The surface this nanobody covers is a patchwork of helices and loops, with hydrophobic side chains set among charged ones. It belongs to a bacterial protein of the uracil DNA glycosylase superfamily. All structures and binding outcomes here are computed predictions, unsupported by experiment.

Target sequence: MKTIEEKENELFTLWESEFEKNGDSGFCRDGLIFNGALYNEDQNRHSGNQEEIWSKAKRKIVFFMKEANDNEGEDYREWWLYARTGKMFFRMIYSWLNGLTIVGPDSRIPSMIAELDKSIPLCIVNAKKKSGGSFANYNEIYDHVNRYKDFLRQQLDIYSPNIIVCGGSRKMADIAKALYGDVIDFVKMEGSNWIWYSVEKKLILIDSYHPSAPGITNEEKYDTLIEHFQKFLRLNKFDL

Starting nanobody: EVQLVESGGGLVQAGGSLRLSCVASGIPISLLPVAWYRQPPGNERDWVATILAKNTFYADSVKGRFTVSRDNAKNTLYLQMNSLEPEDTATYYCWDALFHIWGQGTLVTVSS

Predicted starting complex, target first:
């Protein structure tokens, strides 16, 4: 049986070839982060257990973002080896990941933990595989998504997610809905502008802030997302 | 596979102390986000405490009285319960937040 990494690499090889045919360059690979170096400092990234944990995890959480910033040709599954990050983007991602993993329907909302936990798998997928600047051009993002829609959907299918956190305003949630439009009629959660779900596919989309969104504190970004997710848990639509 | 087994429950007088254990197998306890829950007789499960890496969180009703800790060498999570009250009477469960595995529970009875 092929590993997640093998499936990703096969898909990316085909996608990179299509990039070249279309005159695109600077393909950035992403997806399930290799935790070998993080998990065991004496081992290479491939000695990690991120795939074993992912396969058994009750909440398979994918962070769906617009694009990589500044780093053409990078493999973001290896970011631990290359990135030293105190950036708001990654600290916010870790906070949401930790909260979404541990919150229960009956628990108190956990305090923000802006640290990567070695035991919790991290999966980040950019809609546009070519890096952009610090300010998003959504026309360019939509063009890339439309051009590579089938590849992007195939990537998401590799992970079989339960939760897709769409970070970047309503536009990212709309893209995610469109990617599944042939198989899912998402239902909007009553009393929420944040959550759409499918009981059949056991999947929710969370329409969240961009991790680096200005004009709102990290605490507000964290609390709001976790509060809406906990509300969904209390509805008990499916085992999550 | 991952399993959690609680122990250490029993009968204790109000004001007393008790330490519960949760032994993990199948994965190092240091790699699990783990919580304690309790189910009072005839009621639903209530969250008690969570440990995630080095961070701990407590329900208001137990804060200052209960302490969660880990012993990685024994692959064990502990719940130290002090100043016990009759309202703390419940079956206590450990729960793994990643795989959603529950232990079988250990009964704590606090008498007046």
């Amino acid at each position: 049986m092929k590993t997640i990494e093998e499936k990703e690499n096969e898909l990316f090889t085909l996608w990179e070839s299509e990039f070249e045919k279309n005159g695109d360059s600077g393909f950035c690979r992403d997806g399930l982060i290799f935790n070998g170096a993080l998990y065991n400092e004496d081992q290479n990234r491939h000695s990690g257990n991120q795939e074993e944990i992912w396969s058994k995890a009750k909440r398979k959480i994918v962070f769906f973002m617009k694009e990589a910033n500044d780093n053409e040709g990078e493999d973001y599954r290896e970011w631990w080896l290359y990135a030293r990050t105190g950036k708001m983007f990654f600290r916010m991602i870790y906070s949401w990941l930790n909260g979404l993993t541990i919150v229960g329907p009956d628990s108190r909302i956990p305090s923000m933990i802006a640290e990567l936990d070695k035991s919790i798998p991290l999966c980040i997928v950019n809609a546009k595989k070519k890096s952009g600047g610090s300010f998003a051009n959504y026309n360019e993002i939509y063009d890339h998504v439309n051009r590579y829609k089938d590849f992007l959907r195939q990537q998401l299918d590799i992970y079989s997610p339960n939760i897709i956190v769409c970070g970047g305003s309503r536009k990212m949630a709309d893209i995610a809905k469109a990617l599944y439009g042939d198989v899912i009629d998402f239902v909007k959660m009553e009393g929420s502008n944040w959550i759409w779900y499918s009981v059949e596919k056991k999947l929710i989309l969370i329409d969240s802030y961009h991790p680096s969104a200005p004009g709102i504190t990290n605490e507000e970004k964290y609390d709001t997302l976790i509060e809406h997710f906990q509300k969904f848990l209390r509805l008990n639509k499916f085992d999550l | 596979e991952v399993q959690l087994v609680e122990s250490g429950g029993g009968l204790v007088q109000a004001g007393g102390s008790l330490r519960l254990s949760c032994v993990a197998s199948g994965i190092p306890i240091s790699l699990l986000p783990v919580a304690w829950y309790r189910q009072p007789p005839g009621n639903e499960r209530d969250w008690v405490a969570t440990i995630l890496a080095k961070n701990t969180f407590y329900a208001d009703s137990v804060k200052g009285r209960f302490t969660v800790s880990r012993d990685n060498a024994k692959n064990t999570l502990y719940l130290q319960m002090n100043s016990l009250e009759p309202e703390d009477t419940a079956t206590y469960y450990c729960w793994d937040a990643l795989f959603h595995i529950w232990g079988q529970g250990t009964l704590v009875t606090v008498s007046s």

Numbering is sequential along each chain, not by an antibody scheme. Every mutation is in the binder, and each mutant is built on and compared with the baseline, the best design so far.

## Mutant 1: L32V, A35V, F99I

In CDR1, L32 grazes target S119 and A35 has no steady partner; in CDR3, F99 lies against target I53, K56 and A57. If tested, this mutant is predicted to come out far ahead, and it becomes the baseline.

The binder shifts. V32 still grazes S119, I99 keeps only K56, and V35 reaches target I102, whose backbone gains a hydrogen bond from binder Y37. Binder P33 moves from I102 to target S119 and I120. Better hydrophobic packing around I102 may help, but no single mutation can be credited.

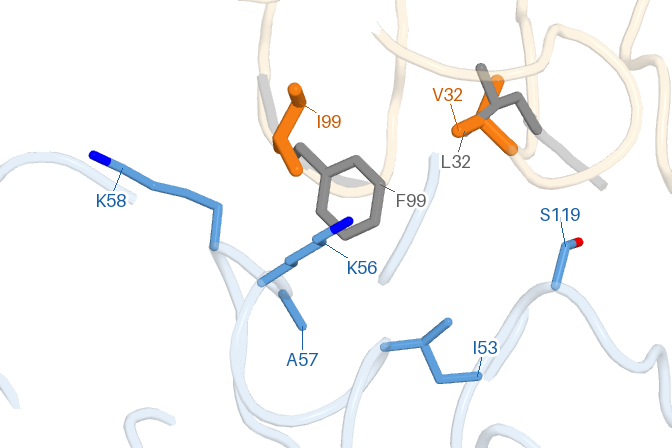
F99I and L32V near target I53, K56, A57 and S119, with old side chains gray, new ones orange and target residues blue. Dashes in these pictures mark polar contacts in a single prediction; the text follows the consensus of the predictions, so the two can differ.

## Mutant 2: F57E, L98W

F57 in CDR2 rests on target I113. L98 in CDR3 contacts target I53 and A57 and pairs its backbone with that of K58. Predicted engagement falls sharply.

The model finds no reliable binding arrangement. A charge beside hydrophobic I113, a bulky indole at position 98, or both could be responsible.

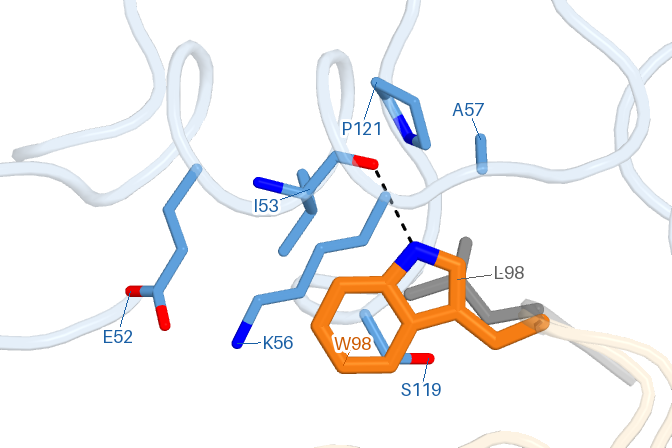
L98W near target I53, K56 and A57.

## Mutant 3: I27V, A97I, H100Y

I27 in CDR1 brushes target K56; in CDR3, A97 meets target I102 and H100 lies along K58 and R59. This sequence is predicted to bind much more loosely.

V27 has no steady contact, I97 touches target T101 and I102, and Y100 adds hydrogen bonds to target R59 and the V103 backbone. However, binder W95 leaves I102, and binder Y37 loses a hydrogen bond to the target G104 backbone. The larger CDR3 side chains may displace their neighbors.

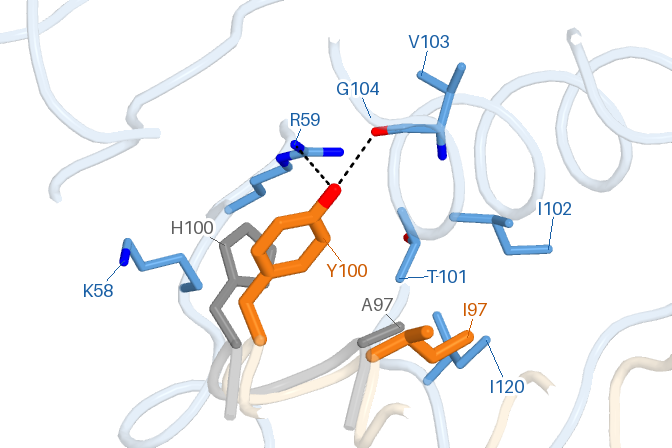
H100Y and A97I near target K58, R59, T101 and I102.

## Mutant 4: S30D, K54R

S30 in CDR1 has no steady partner, while K54 in CDR2 hydrogen-bonds through the backbone to target D117. This variant is expected to bind more tightly, and both mutations join the baseline.

D30 also lacks a partner, and R54 keeps the same bond. The contacts leave the gain unexplained.

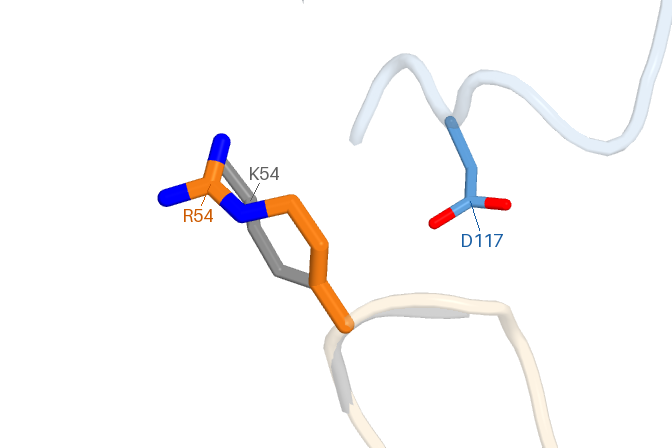
K54R beside target D117.

## Mutant 5: L31I, L52F

L31 in CDR1 skims target S119, and L52 in CDR2 rests against target D117. The mutant is a worse predicted binder than the baseline.

I31 lightly touches target N49, E52, I53 and S119. F52 spreads over target N98, I113, D117 and I120, while binder T50 loses I113. The ring may compete for a surface already occupied.

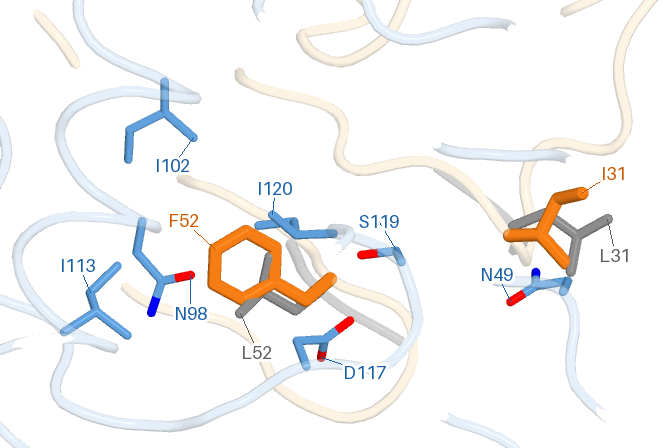
L52F and L31I near target N49, N98, I113, D117 and S119.

## Mutant 6: A97V, I99L, H100Q

Within CDR3, A97 contacts target T101 and I102, I99 contacts K56, and H100 contacts K58 and R59. With these mutations in place, the modelled binder greatly underperforms the baseline.

All those contacts survive, and Q100 adds target L240 and hydrogen bonds to R59 and the T101 backbone. Crowding by branched V97 is conceivable, but the contacts reveal no cause.

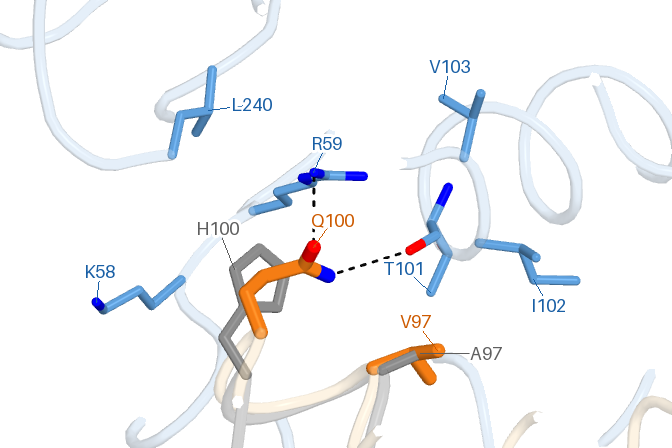
H100Q and A97V near target K58, R59, T101, I102 and L240.

## Mutant 7: P33L

P33 in CDR1 sits against target S119 and I120. If tested, P33L is expected to finish far behind the baseline.

Leucine keeps only I120. Binder T50 loses target I102 and I113, and binder A53 loses K118, although binder D46 gains contact with R108. Proline's compact, rigid ring probably helps the neighboring CDR2 seat itself.

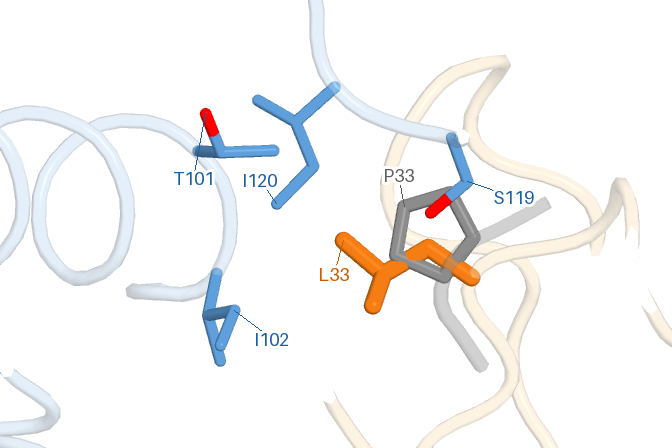
P33L near target I102, S119 and I120.

## Mutant 8: P33A, V35L, T50L

P33 contacts target S119 and I120, V35 contacts I102, and T50 in CDR2 spans I102 and I113. The computed effect on engagement is a large reduction.

L35 holds I102, but A33 and L50 only graze the target, and binder Y37 loses target S107. The result fits a need for proline at 33, although either leucine could also spoil the fit.

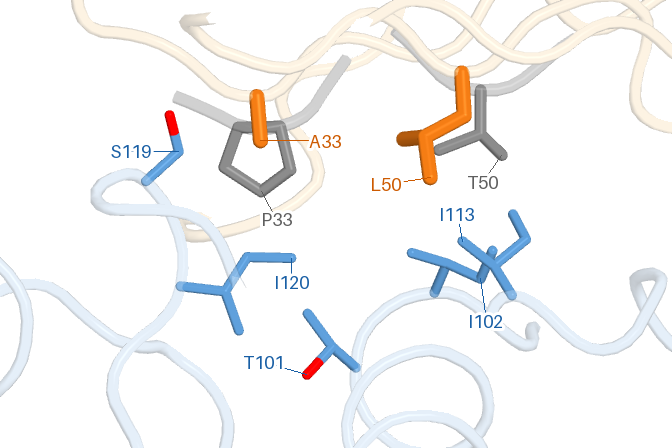
P33A and T50L near target I102, I113, S119 and I120.

## Mutant 9: N55T

N55 in CDR2 hydrogen-bonds to target E115. The sequence containing N55T is predicted to bind far more loosely.

Threonine scarcely reaches E115 and the bond disappears. Its hydroxyl sits closer to the backbone than asparagine's amide nitrogen, probably too far from the carboxylate.

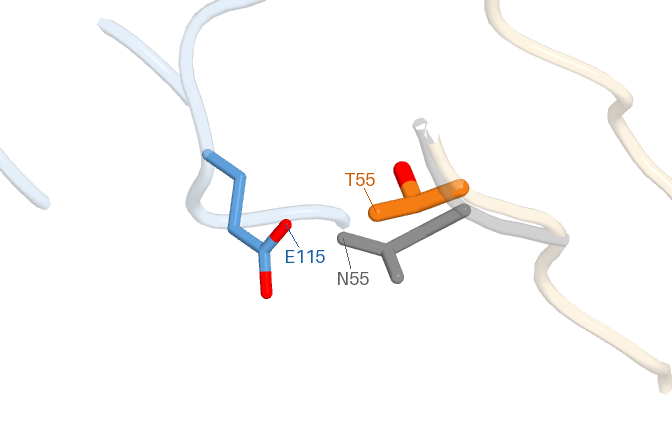
N55T beside target E115.

## Mutant 10: L31F, A97Y

L31 makes glancing contact with target S119, and A97 lies against T101 and I102. This variant is predicted to bind much less tightly than the baseline.

No dependable complex emerges. Either ring could obstruct binding, though all three enlargements of A97 now occur in mutants that fare much worse, suggesting limited room there.

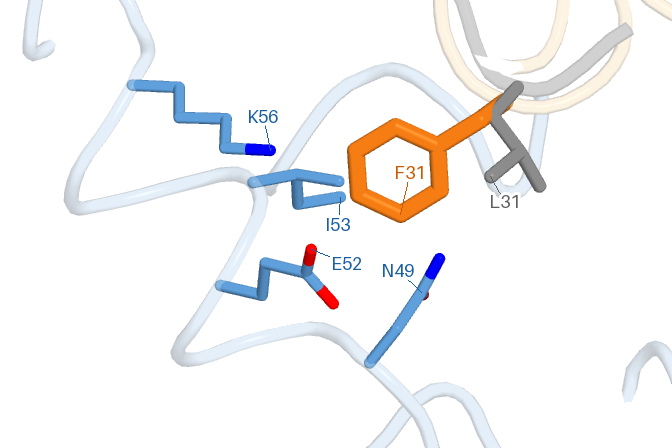
L31F near target N49, E52, I53 and K56.

## Mutant 11: W95F

W95 in CDR3 presses on target I102. The W95F variant is a better predicted binder and becomes the baseline.

Phenylalanine only brushes I102, and binder T50 loses it too. Elsewhere, binder H100 gains a hydrogen bond to the target T101 backbone, while binder E44 and N55 settle against target R108 and E115, respectively. The smaller ring may let the surrounding interface close more comfortably.

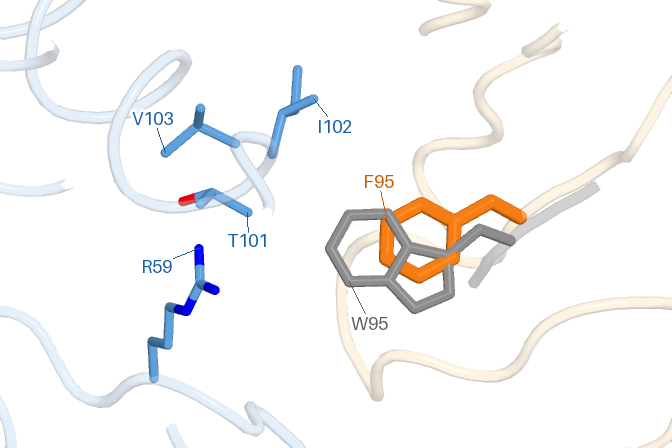
W95F near target R59, T101, I102 and V103.

## Mutant 12: I27N

I27 just reaches target K56. With I27N in place, the modelled binder roughly matches the baseline, which keeps its isoleucine.

Asparagine makes the same faint contact. This peripheral position seems to contribute little, whether hydrophobic or polar.

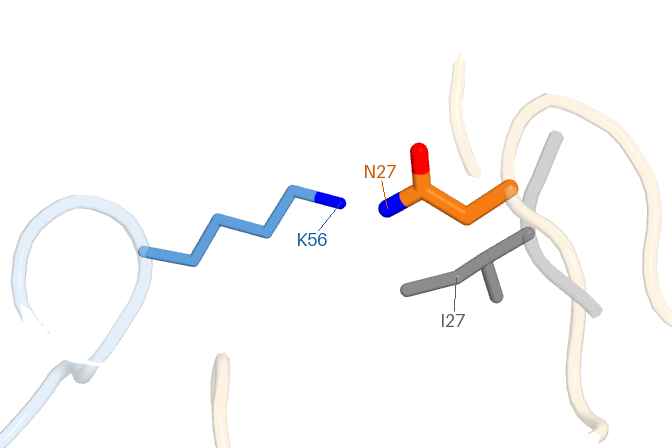
I27N beside target K56.

## Mutant 13: A53Q, L98K

A53 in CDR2 touches target K118 and makes a backbone hydrogen bond to D117. L98 rests on target I53 and A57, backbone-paired with K58. If tested, this mutant is predicted to trail the baseline widely.

The model cannot place the binder with confidence. Lysine brings positive charge to a hydrophobic patch flanked by target K56 and K58, a plausible penalty, but glutamine could also crowd CDR2.

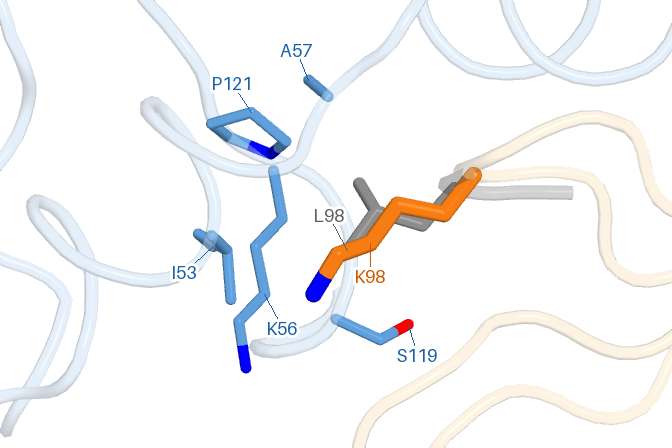
L98K near target I53, K56 and A57.

## Mutant 14: V32L, I99F, H100G

V32 grazes target S119, and I99 contacts K56. H100 lies along target K58 and R59 and hydrogen-bonds to the T101 backbone. Predicted engagement is greatly reduced.

L32 has no steady partner, G100 only skims K58, and F99 regains target I53 and A57. The binder shifts, parting its V35 from target I102 and its P33 from S119. Restoring two starting residues may undo the seating gained in mutant 1, but removing the histidine could matter as much.

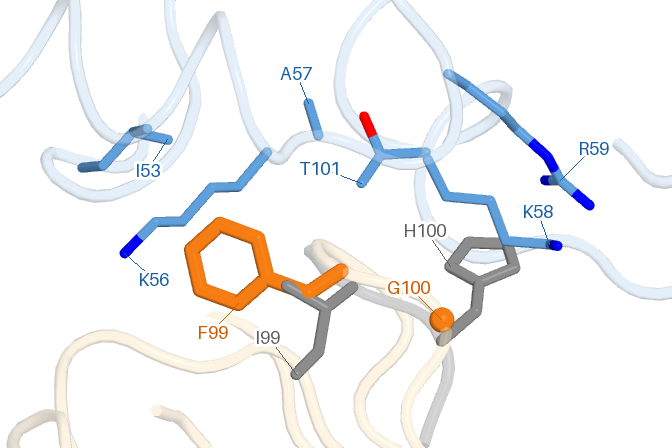
I99F and H100G near target I53, K56, A57, K58 and R59.

## Mutant 15: H100Y

Here H100, with its contacts to target K58, R59 and the T101 backbone, changes alone. The variant is expected to bind more loosely than the baseline.

Tyrosine keeps K58 and R59 and trades the T101 hydrogen bond for bonds to R59 and the target V103 backbone; binder T50 regains target I102. More hydrogen bonds need not help, and histidine's smaller ring may simply fit better. This mutation may also account for part of the loss in mutant 3.

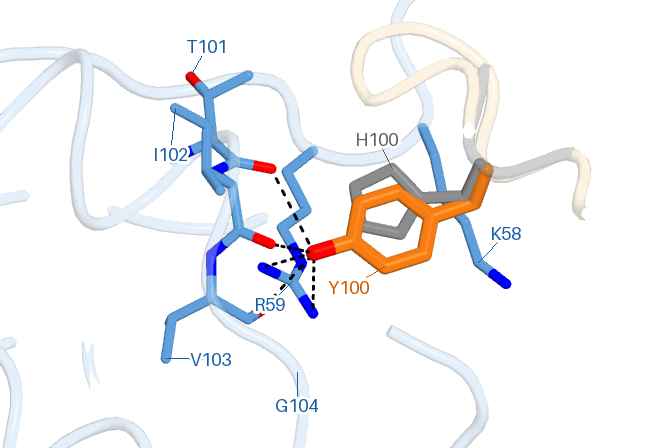
H100Y near target K58, R59, T101 and V103.

## What the target favors

The best design is mutant 11, carrying S30D, L32V, A35V, K54R, W95F and F99I. Its interface is modelled confidently, and it is predicted to bind far better than the starting nanobody.

Final sequence: EVQLVESGGGLVQAGGSLRLSCVASGIPIDLVPVVWYRQPPGNERDWVATILARNTFYADSVKGRFTVSRDNAKNTLYLQMNSLEPEDTATYYCFDALIHIWGQGTLVTVSS

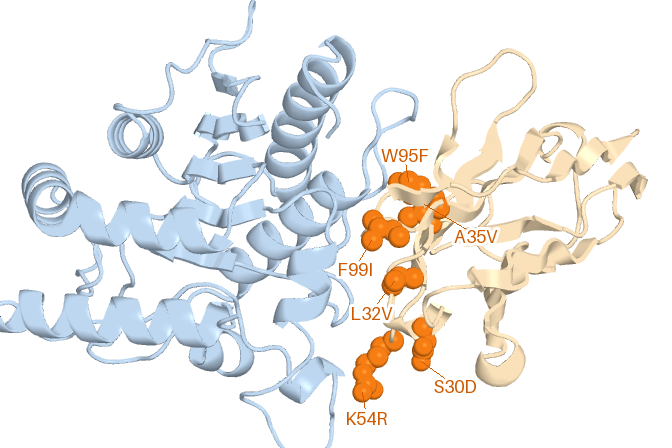
The whole final complex, with the target pale blue, the binder pale orange and side chains that differ from the start as orange spheres.

The predictions favor modest side chains around target I102: valine at binder position 35, alanine at 97, and phenylalanine over tryptophan at 95. They also favor hydrophobic partners for hydrophobic spots, with binder L98 on target I53 and A57, F57 on I113, and P33 on I120. Of these preferences, only those at 33 and 95 rest on single mutations.

Among polar contacts, single mutations support binder N55 facing target E115, and H100 beside target K58, R59 and T101. The final model also shows salt bridges from binder R54 to target E41 and from framework E44 and D46 to target R108, with backbone bonds from binder R45, A53 and L98; their individual worth is untested.

Position 27 appears tolerant. Elsewhere, the predictions argue against replacing P33, N55 or H100 and, less directly, against enlarging A97, adding bulk at 50 or 52, or putting charge at 57 or 98. They reward a close overall fit more than additional contacts.